# Nanobody variants against a putative pterin-4-alpha-carbinolamine dehydratase

The target is a putative pterin-4-alpha-carbinolamine dehydratase from Gammaproteobacteria, and the binder is a 118-residue nanobody.

Target sequence: MTELAQMKCEACQADAPKVTDAELAELIRMIPDWGVEVRDGIMQLERVYKFKNFKLAMEFTNKLADLAEEEFHHPGILTEWGKVTVTWWSHSIKGLHRNDFIMAAKTDQLLD

Starting nanobody: QVQLQESGGGLVQAGGSLRLSCTTSGFTSKIAYISWFRQAPGEEREFVGRILTIGGEPRYADSVKGRFTISRDNAKNTFYLQMNSLKTEDTAVYYCAAIVLALAEQYWGQGTQVTVSS

Predicted starting complex, target first:
């Protein structure tokens, strides 16, 4: 269990600053299996999870959906046979906020 | 104007070593980190490792940990991937990618071929 996974998400106003280089360095160490990708000009966290079949991939997807509703912060989810691609970003700022790293850490915990 | 250029690829026998370079140019904002990826024919792109420009230890994929090392030379604006104890499974096109956080941009090099023969 990472320290990030224990944290609560905070309100993210539309004018909240995106994470800085220093914040990225601190936070990404805590979620080492995640990378940063840019899609449509929006910086996002991404991880691909592998599973033996579609049933297990869908079970993980449903757990992630429940987590997103509970935290009221929602990811991109692409579920395919044997894998789930998860992306986190904050829609209100169209980029990365500390909340996204918190949610990435909580997503990793769904495997346990 | 912004460029990443990989070089140093080639043919090498299993057990051998090779050093790849990623030279950066034309960047007007700070690169937050450099990642190395590889892609074998018919396969999806695979993460190899990354290094944060602000500091800290590089992160490596499990498949290369202990064999590959990422380093940098600030004077040459170049990042290196030192590949030791090469296996035939390491055969791929290797790419470097840069994240510029301030601009929300990701840049890719053209790739360099590494072929490991038995």
């Amino acid at each position: 269990m990472t320290e990030l996974a224990q944290m609560k998400c905070e309100a993210c106003q539309a004018d909240a600053p995106k994470v800085t280089d220093a914040e990225l360095a601190e936070l990404i160490r805590m979620i080492p299996d995640w990378g940063v990708e840019v899609r449509d000009g929006i910086m996002q966290l991404e991880r691909v999870y592998k599973f033996k079949n579609f049933k297990l991939a869908m079970e993980f997807t449903n757990k992630l959906a429940d987590l997103a509703e509970e935290e009221f912060h929602h990811p991109g989810i692409l579920t395919e046979w044997g894998k789930v691609t998860v992306t986190w970003w904050s829609h209100s700022i169209k980029g990365l906020h500390r909340n996204d790293f918190i949610m990435a850490a909580k997503t990793d915990q769904l495997l346990d | 104007q912004v460029q990443l250029q990989e070089s140093g690829g080639g043919l090498v026998q299993a057990g051998g070593s090779l050093r790849l370079s990623c030279t950066t140019s034309g960047f007007t904002s700070k690169i937050a980190y450099i990642s190395w990826f590889r892609q074998a024919p018919g396969e999806e792109r695979e993460f190899v490792g990354r290094i944060l420009t602000i500091g800290g230890e590089p992160r490596y994929a499990d498949s290369v940990k202990g064999r590959f090392t990422i380093s940098r030379d600030n004077a040459k604006n170049t990042f290196y991937l030192q590949m030791n104890s090469l296996k035939t499974e390491d055969t791929a096109v290797y790419y470097c990618a840069a994240i510029v956080l301030a601009l929300a941009e990701q840049y890719w090099g053209q790739g360099t071929q590494v072929t490991v023969s038995s």

Numbering runs sequentially along each chain, not by an antibody scheme. The site on the target comprises a helix bearing D21, L24, A25, I28 and R29, a loop through P32, D33 and W34, and strands carrying V36, E37, V38, M43 and K83.

In the starting nanobody, CDR2 lies against the helix and loop, while CDR1 and CDR3 reach the hydrophobic surface around target L24, V36 and M43. Framework residues E44 and R45 form salt bridges with target K83 and E37, respectively.

Nothing here is measured in a lab: the structures are predicted, and each effect is judged from the computed interface. Every variant is built on, and compared with, the best design so far, called the parent.

## K30Y and E105W

Both positions are peripheral: K30 in CDR1 grazes target D21, and E105 in CDR3 brushes target V38 and M43. The variant comes out far behind in the prediction, and the parent stays. It has no reliable pose to inspect. Two bulky aromatics may crowd the rim, but their effects cannot be separated.

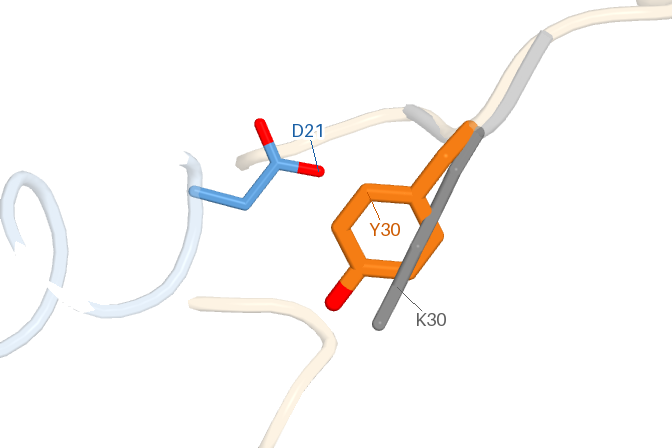
K30Y beside target D21, with the old side chain in gray, the new one in orange and the target in blue. Dashes in these pictures mark polar contacts in a single prediction; the text goes by what most predictions agree on, which may be fewer bonds.

## I54V and I99L

I54 in CDR2 only skims target A22 and A25, whereas I99 in CDR3 rests against target V36 and M43. Together these changes are predicted to weaken binding, and they are dropped. The nanobody cannot be placed with confidence, so the contacts do not explain why such conservative changes cost anything.

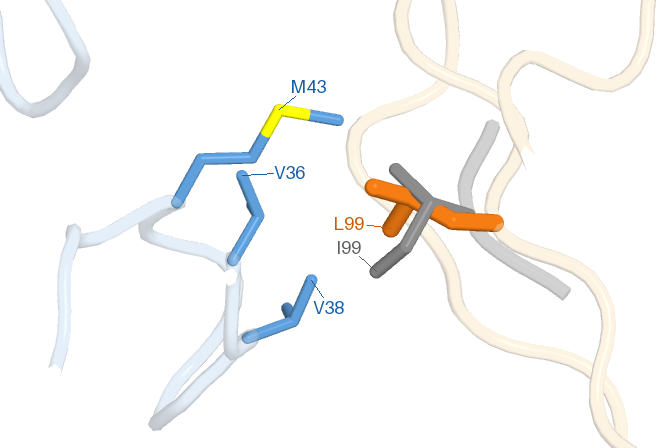
I99L with target V36, V38 and M43.

## Y33I and I99L

Here I99L is paired with a change in CDR1, where Y33 lies against target L24 and V36 and hydrogen-bonds to the V36 backbone. This variant also falls behind the parent in the prediction, with no dependable pose. Altering two neighbours of target V36 at once may disturb the fit, though neither change can be singled out.

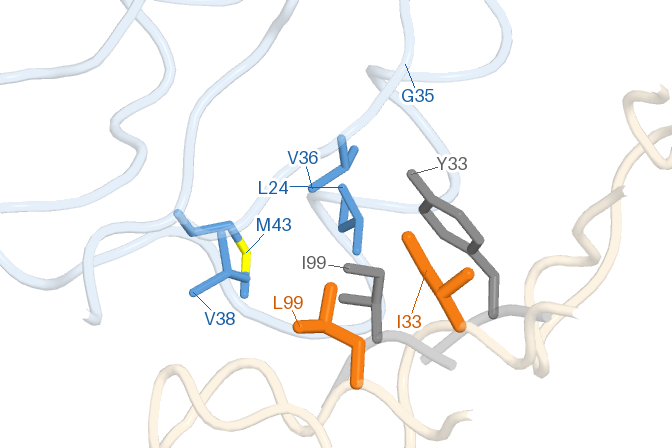
Y33I and I99L around target L24, V36 and M43.

## R50L

R50 in CDR2 hydrogen-bonds to the backbone of target P32 and W34. Leucine is predicted to weaken binding greatly and is not kept. No clear pose emerges, but a leucine side chain cannot donate hydrogen bonds to backbone carbonyls, so the likely cost is a lost anchor on the target loop.

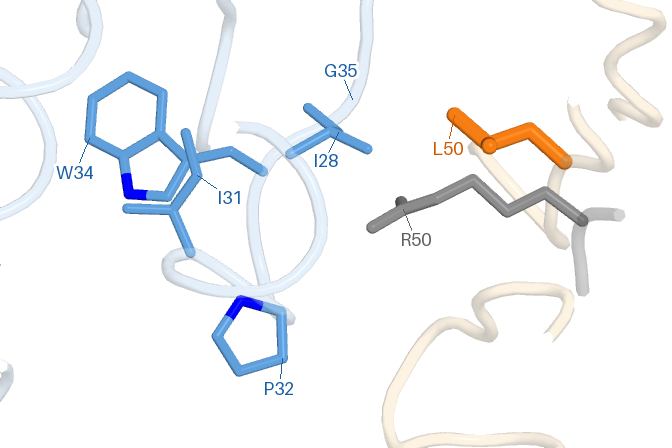
R50L next to target I28, P32 and W34.

## G55D and E57Y

Neither G55 nor E57, both in CDR2, makes a lasting contact with the target. The variant comes out far ahead in the prediction and becomes the parent.

D55 now forms a salt bridge with target R29, and Y57 lies against the same arginine, while binder Q106 loses its hydrogen bond to the target V38 backbone. Arginine offers a positive charge and a flat face, so a carboxylate and an aromatic ring plausibly complement it together. This variant alone cannot divide the credit.

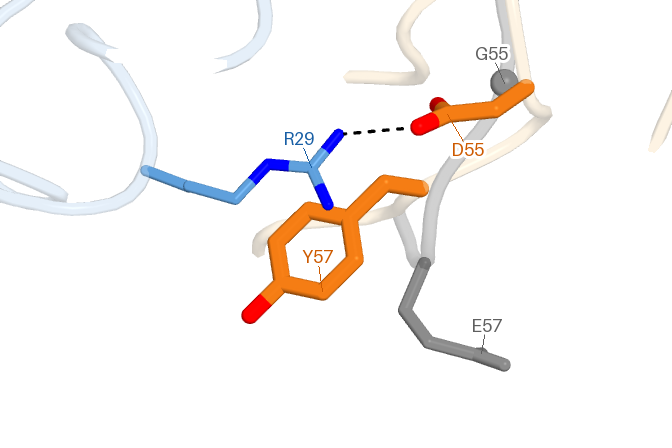
G55D and E57Y with target R29.

## L101V

L101 in CDR3 spreads across target V19, T20, D21, L24 and M43. Shortening it to valine is predicted to strengthen binding, and the change is carried forward.

V101 keeps target T20, D21 and M43, and binder Q106 regains its hydrogen bond to the target V38 backbone. The smaller side chain touches less, but it may let CDR3 settle more comfortably.

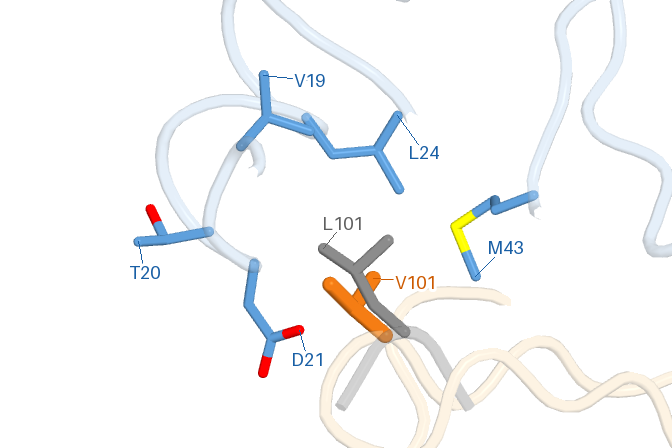
L101V among target V19, T20, D21, L24 and M43.

## Y57F and A102E

Binder Y57 leans on target R29, and A102 in CDR3 just reaches target D21. The prediction is essentially unchanged, so the parent stands. F57 still meets the arginine, E102 finds no stable partner, and binder V101 picks up target L24. The tyrosine hydroxyl looks dispensable, provided the two changes are not offsetting each other.

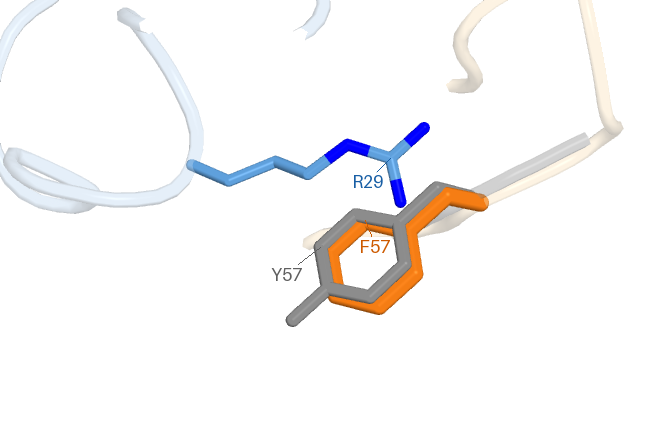
Y57F beside target R29.

## V101W

Binder V101 sits against target T20, D21 and M43. With tryptophan there, the variant lands far behind in the prediction, and valine stays.

W101 retains those contacts, extends to target V19, L24, V36 and L96, and hydrogen-bonds to the V19 backbone. Binder K30 also gains a salt bridge to target D21, and binder A104 meets target M43. These gains do not explain the result. Perhaps fitting so large a ring strains the loop or shifts the docking.

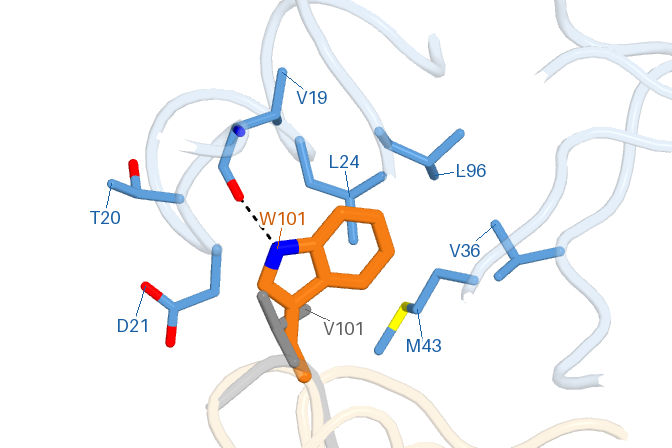
V101W with target residues including V19, L24, V36, M43 and L96.

## I99L

In the current parent, binder I99 contacts target V36. Leucine, now introduced alone, comes out ahead in the prediction and joins the parent.

L99 spans target V36 and M43. Binder A104 also settles against M43 and binder K30 pairs with target D21, while binder Q106 lets go of target V38. Moving the branch point outward may suit this hydrophobic patch. The earlier variants containing I99L had both a second change and a different parent, and either could account for their losses.

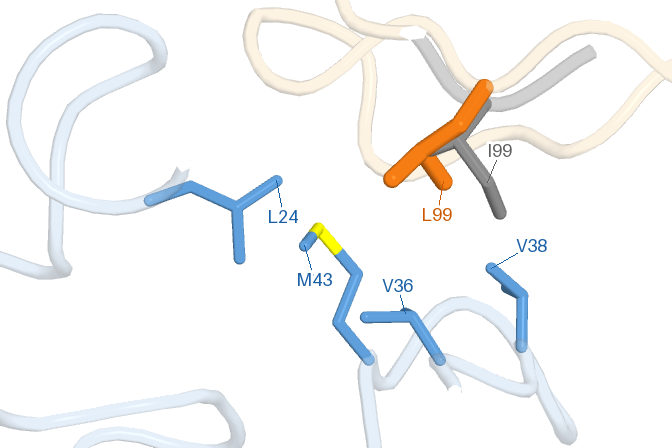
I99L amid target L24, V36, V38 and M43.

## Y57I

The ring of binder Y57 covers part of target R29. Replacing it with isoleucine is predicted to weaken binding, so tyrosine remains. I57 hardly reaches the arginine, and binder R50 loses its hydrogen bond to the target P32 backbone. Hydrophobicity alone seems insufficient here, as would be expected if a flat ring makes a cation–π interaction.

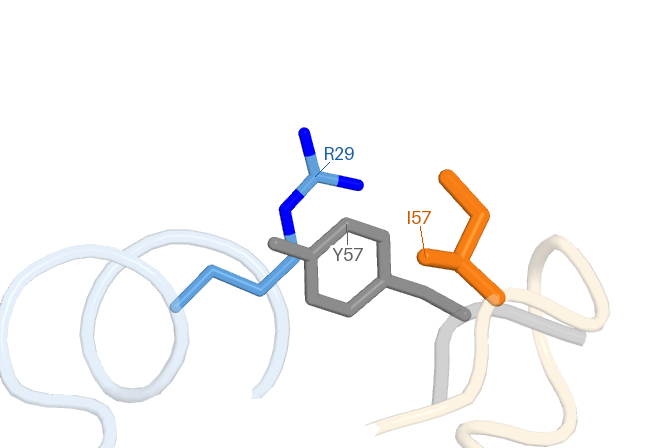
Y57I alongside target R29.

## Y33F and R50Q

Both old side chains hydrogen-bond to the target backbone: binder Y33 at V36, which it also rests against, and binder R50 at P32 and W34. The prediction puts this variant far behind the parent.

F33 shifts to target L24 and I28, and Q50 holds no steady contact. Binder R59 trades its salt bridge with target D33 for a hydrogen bond to the target W34 backbone, and binder D62 comes close to the like-charged D33. CDR3 loses some packing at target T20 and M43 while regaining V38. Losing R50 is the likelier cause, given R50L, but it is not isolated here.

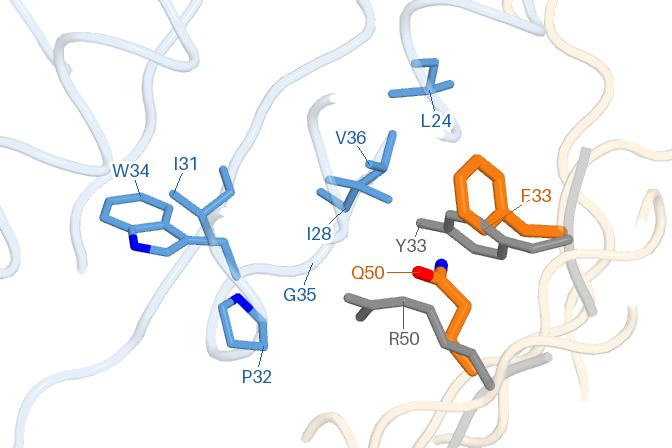
Y33F and R50Q with target L24, I28, P32, W34 and V36.

## Y33I

This time only binder Y33 changes, with its packing and backbone hydrogen bond at target V36. The variant comes out level in the prediction, and the parent is retained. I33 makes only glancing contact with target L24 and V36, which suggests that the tyrosine contributes less in this parent than its contacts imply.

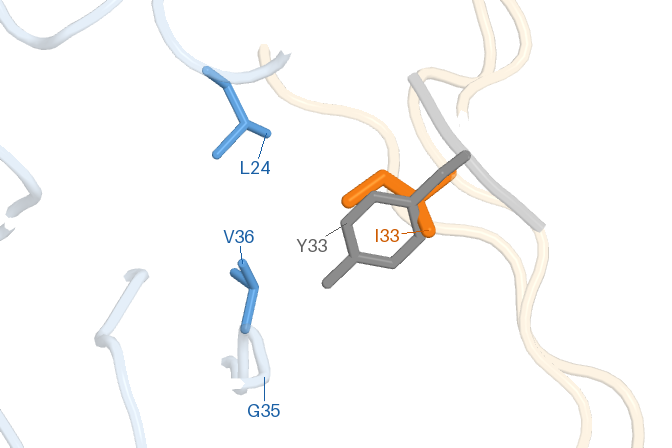
Y33I near target L24, G35 and V36.

## L99K and A104T

In CDR3, L99 covers target V36 and M43, and A104 also touches M43. The pair of changes is predicted to weaken binding sharply and is discarded. There is no trustworthy pose. A lysine charge on a hydrophobic patch is a plausible cause, although the larger threonine could contribute.

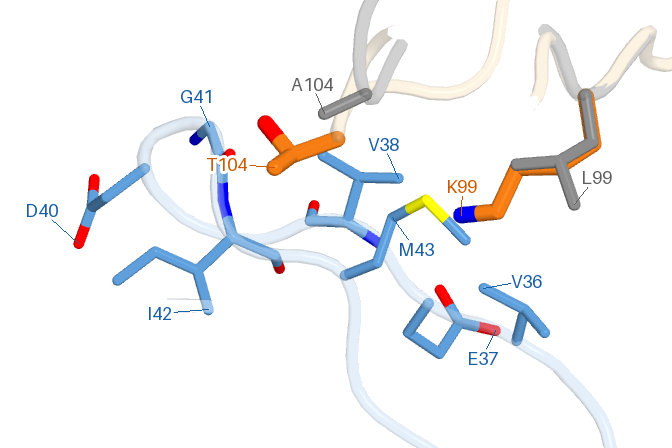
L99K and A104T, laid onto the parent's pose, near target V36, V38 and M43.

## D55A

Binder D55 makes the salt bridge to target R29. Alanine leaves the variant far behind in the prediction, so aspartate stays. A55 has no persistent contact with the target, and this single change points to the charge pair as a major part of the modelled interface.

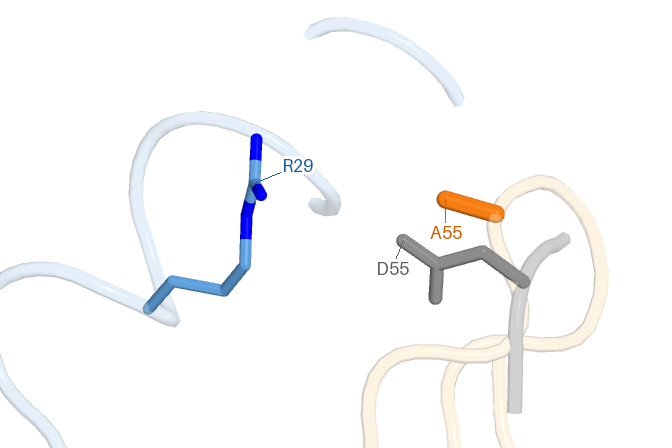
D55A with target R29.

## A32Y and D55W

A32 in CDR1 lightly touches target D21 and L24, while binder D55 pairs with target R29. Predicted binding is much weaker than the parent's, and no pose is well defined. Removing the carboxylate could be enough, judging from D55A, though added bulk at either position may also matter.

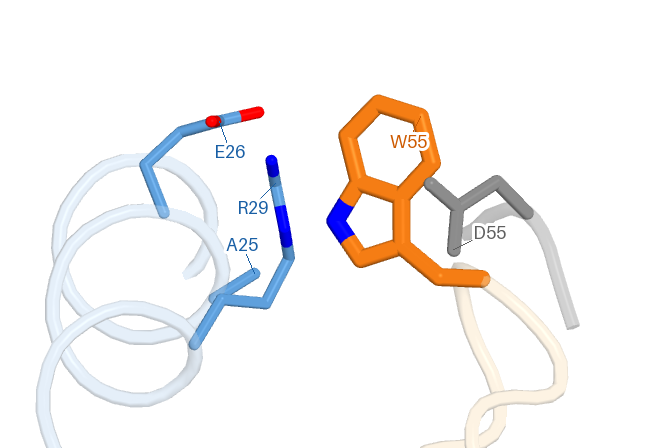
D55W beside target A25, E26 and R29.

## Y57F

Binder Y57, lying against target R29, now loses its hydroxyl with no accompanying change. The prediction barely moves, and the parent keeps tyrosine. F57 holds the same contact. Set beside Y57I, this suggests that the aromatic ring is the useful feature.

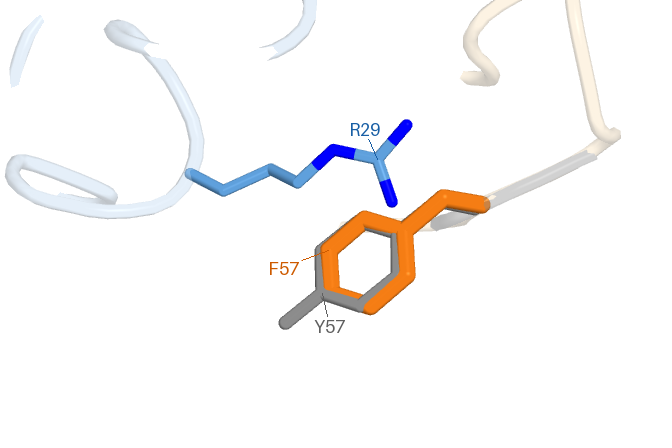
Y57F next to target R29.

## E105K

Binder E105 makes only marginal contact with target V38. Reversing its charge leaves predicted binding about the same, and the change is not adopted. K105 is just as loosely engaged, so charge probably matters little at this edge.

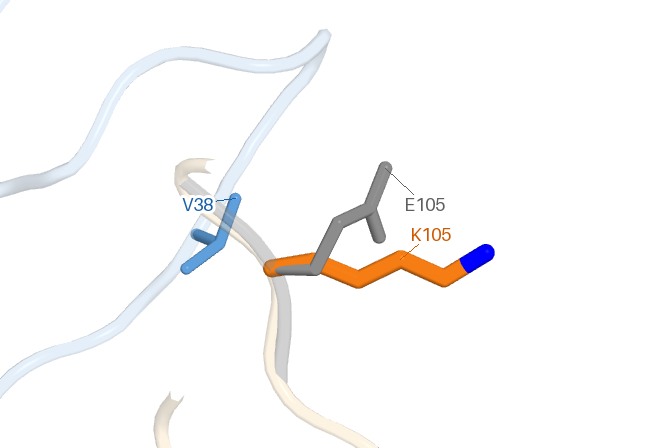
E105K near target V38.

## Y33K and V101I

Binder Y33 contacts target V36 and hydrogen-bonds to its backbone, while binder V101 meets target T20, D21 and M43. This variant trails the parent by a wide margin in the prediction and has no reliable pose. Lysine may be poorly tolerated beside hydrophobic residues, or isoleucine may crowd position 101; the pair cannot distinguish these possibilities.

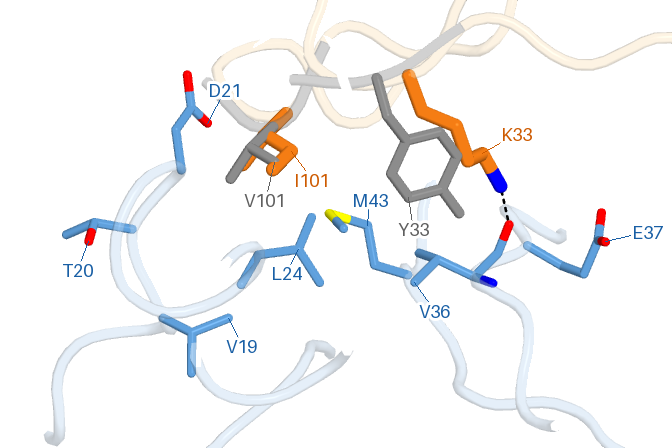
Y33K and V101I with target T20, D21, L24, V36 and M43.

## The design with G55D, E57Y, I99L and L101V

The best design carries these four changes. It comes out far ahead of the start in the prediction, and its interface is modelled with confidence.

Final nanobody: QVQLQESGGGLVQAGGSLRLSCTTSGFTSKIAYISWFRQAPGEEREFVGRILTIDGYPRYADSVKGRFTISRDNAKNTFYLQMNSLKTEDTAVYYCAALVVALAEQYWGQGTQVTVSS

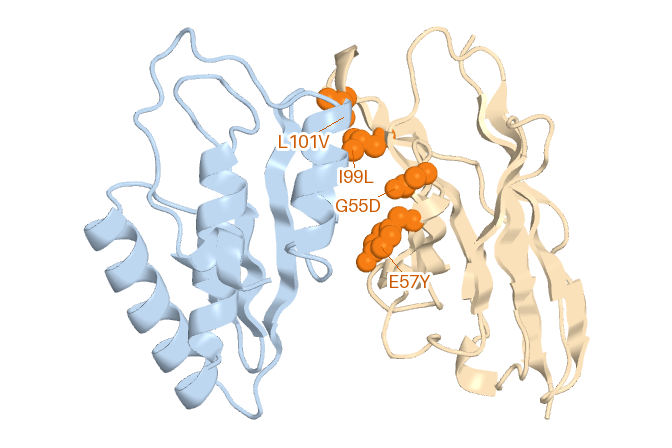
The whole final complex, with the target in pale blue, the nanobody in pale orange and the side chains changed from the start as orange spheres.

## What this target wants from a binder

The predictions favor a CDR2 that holds both the target's helix and its loop. That means aspartate at binder position 55 and tyrosine or phenylalanine at 57, both against target R29, with arginine at binder position 50 for the backbone of target P32 and W34. In CDR3 they favor modest aliphatic side chains: leucine at 99 over target V36 and M43, and valine at 101 against target T20, D21 and M43.

Binder E44, R45, L52 and R59 also contact the target, but their importance is untested. Binder position 105 tolerates either charge, and position 33 accepts isoleucine in the final design.

The predictions argue against removing binder R50 or D55, giving up the ring at 57, or putting a bulky residue at 101, even when it adds contacts. Lysine facing the hydrophobic patch and large aromatics at the rim also look unfavorable, though that evidence comes only from paired changes.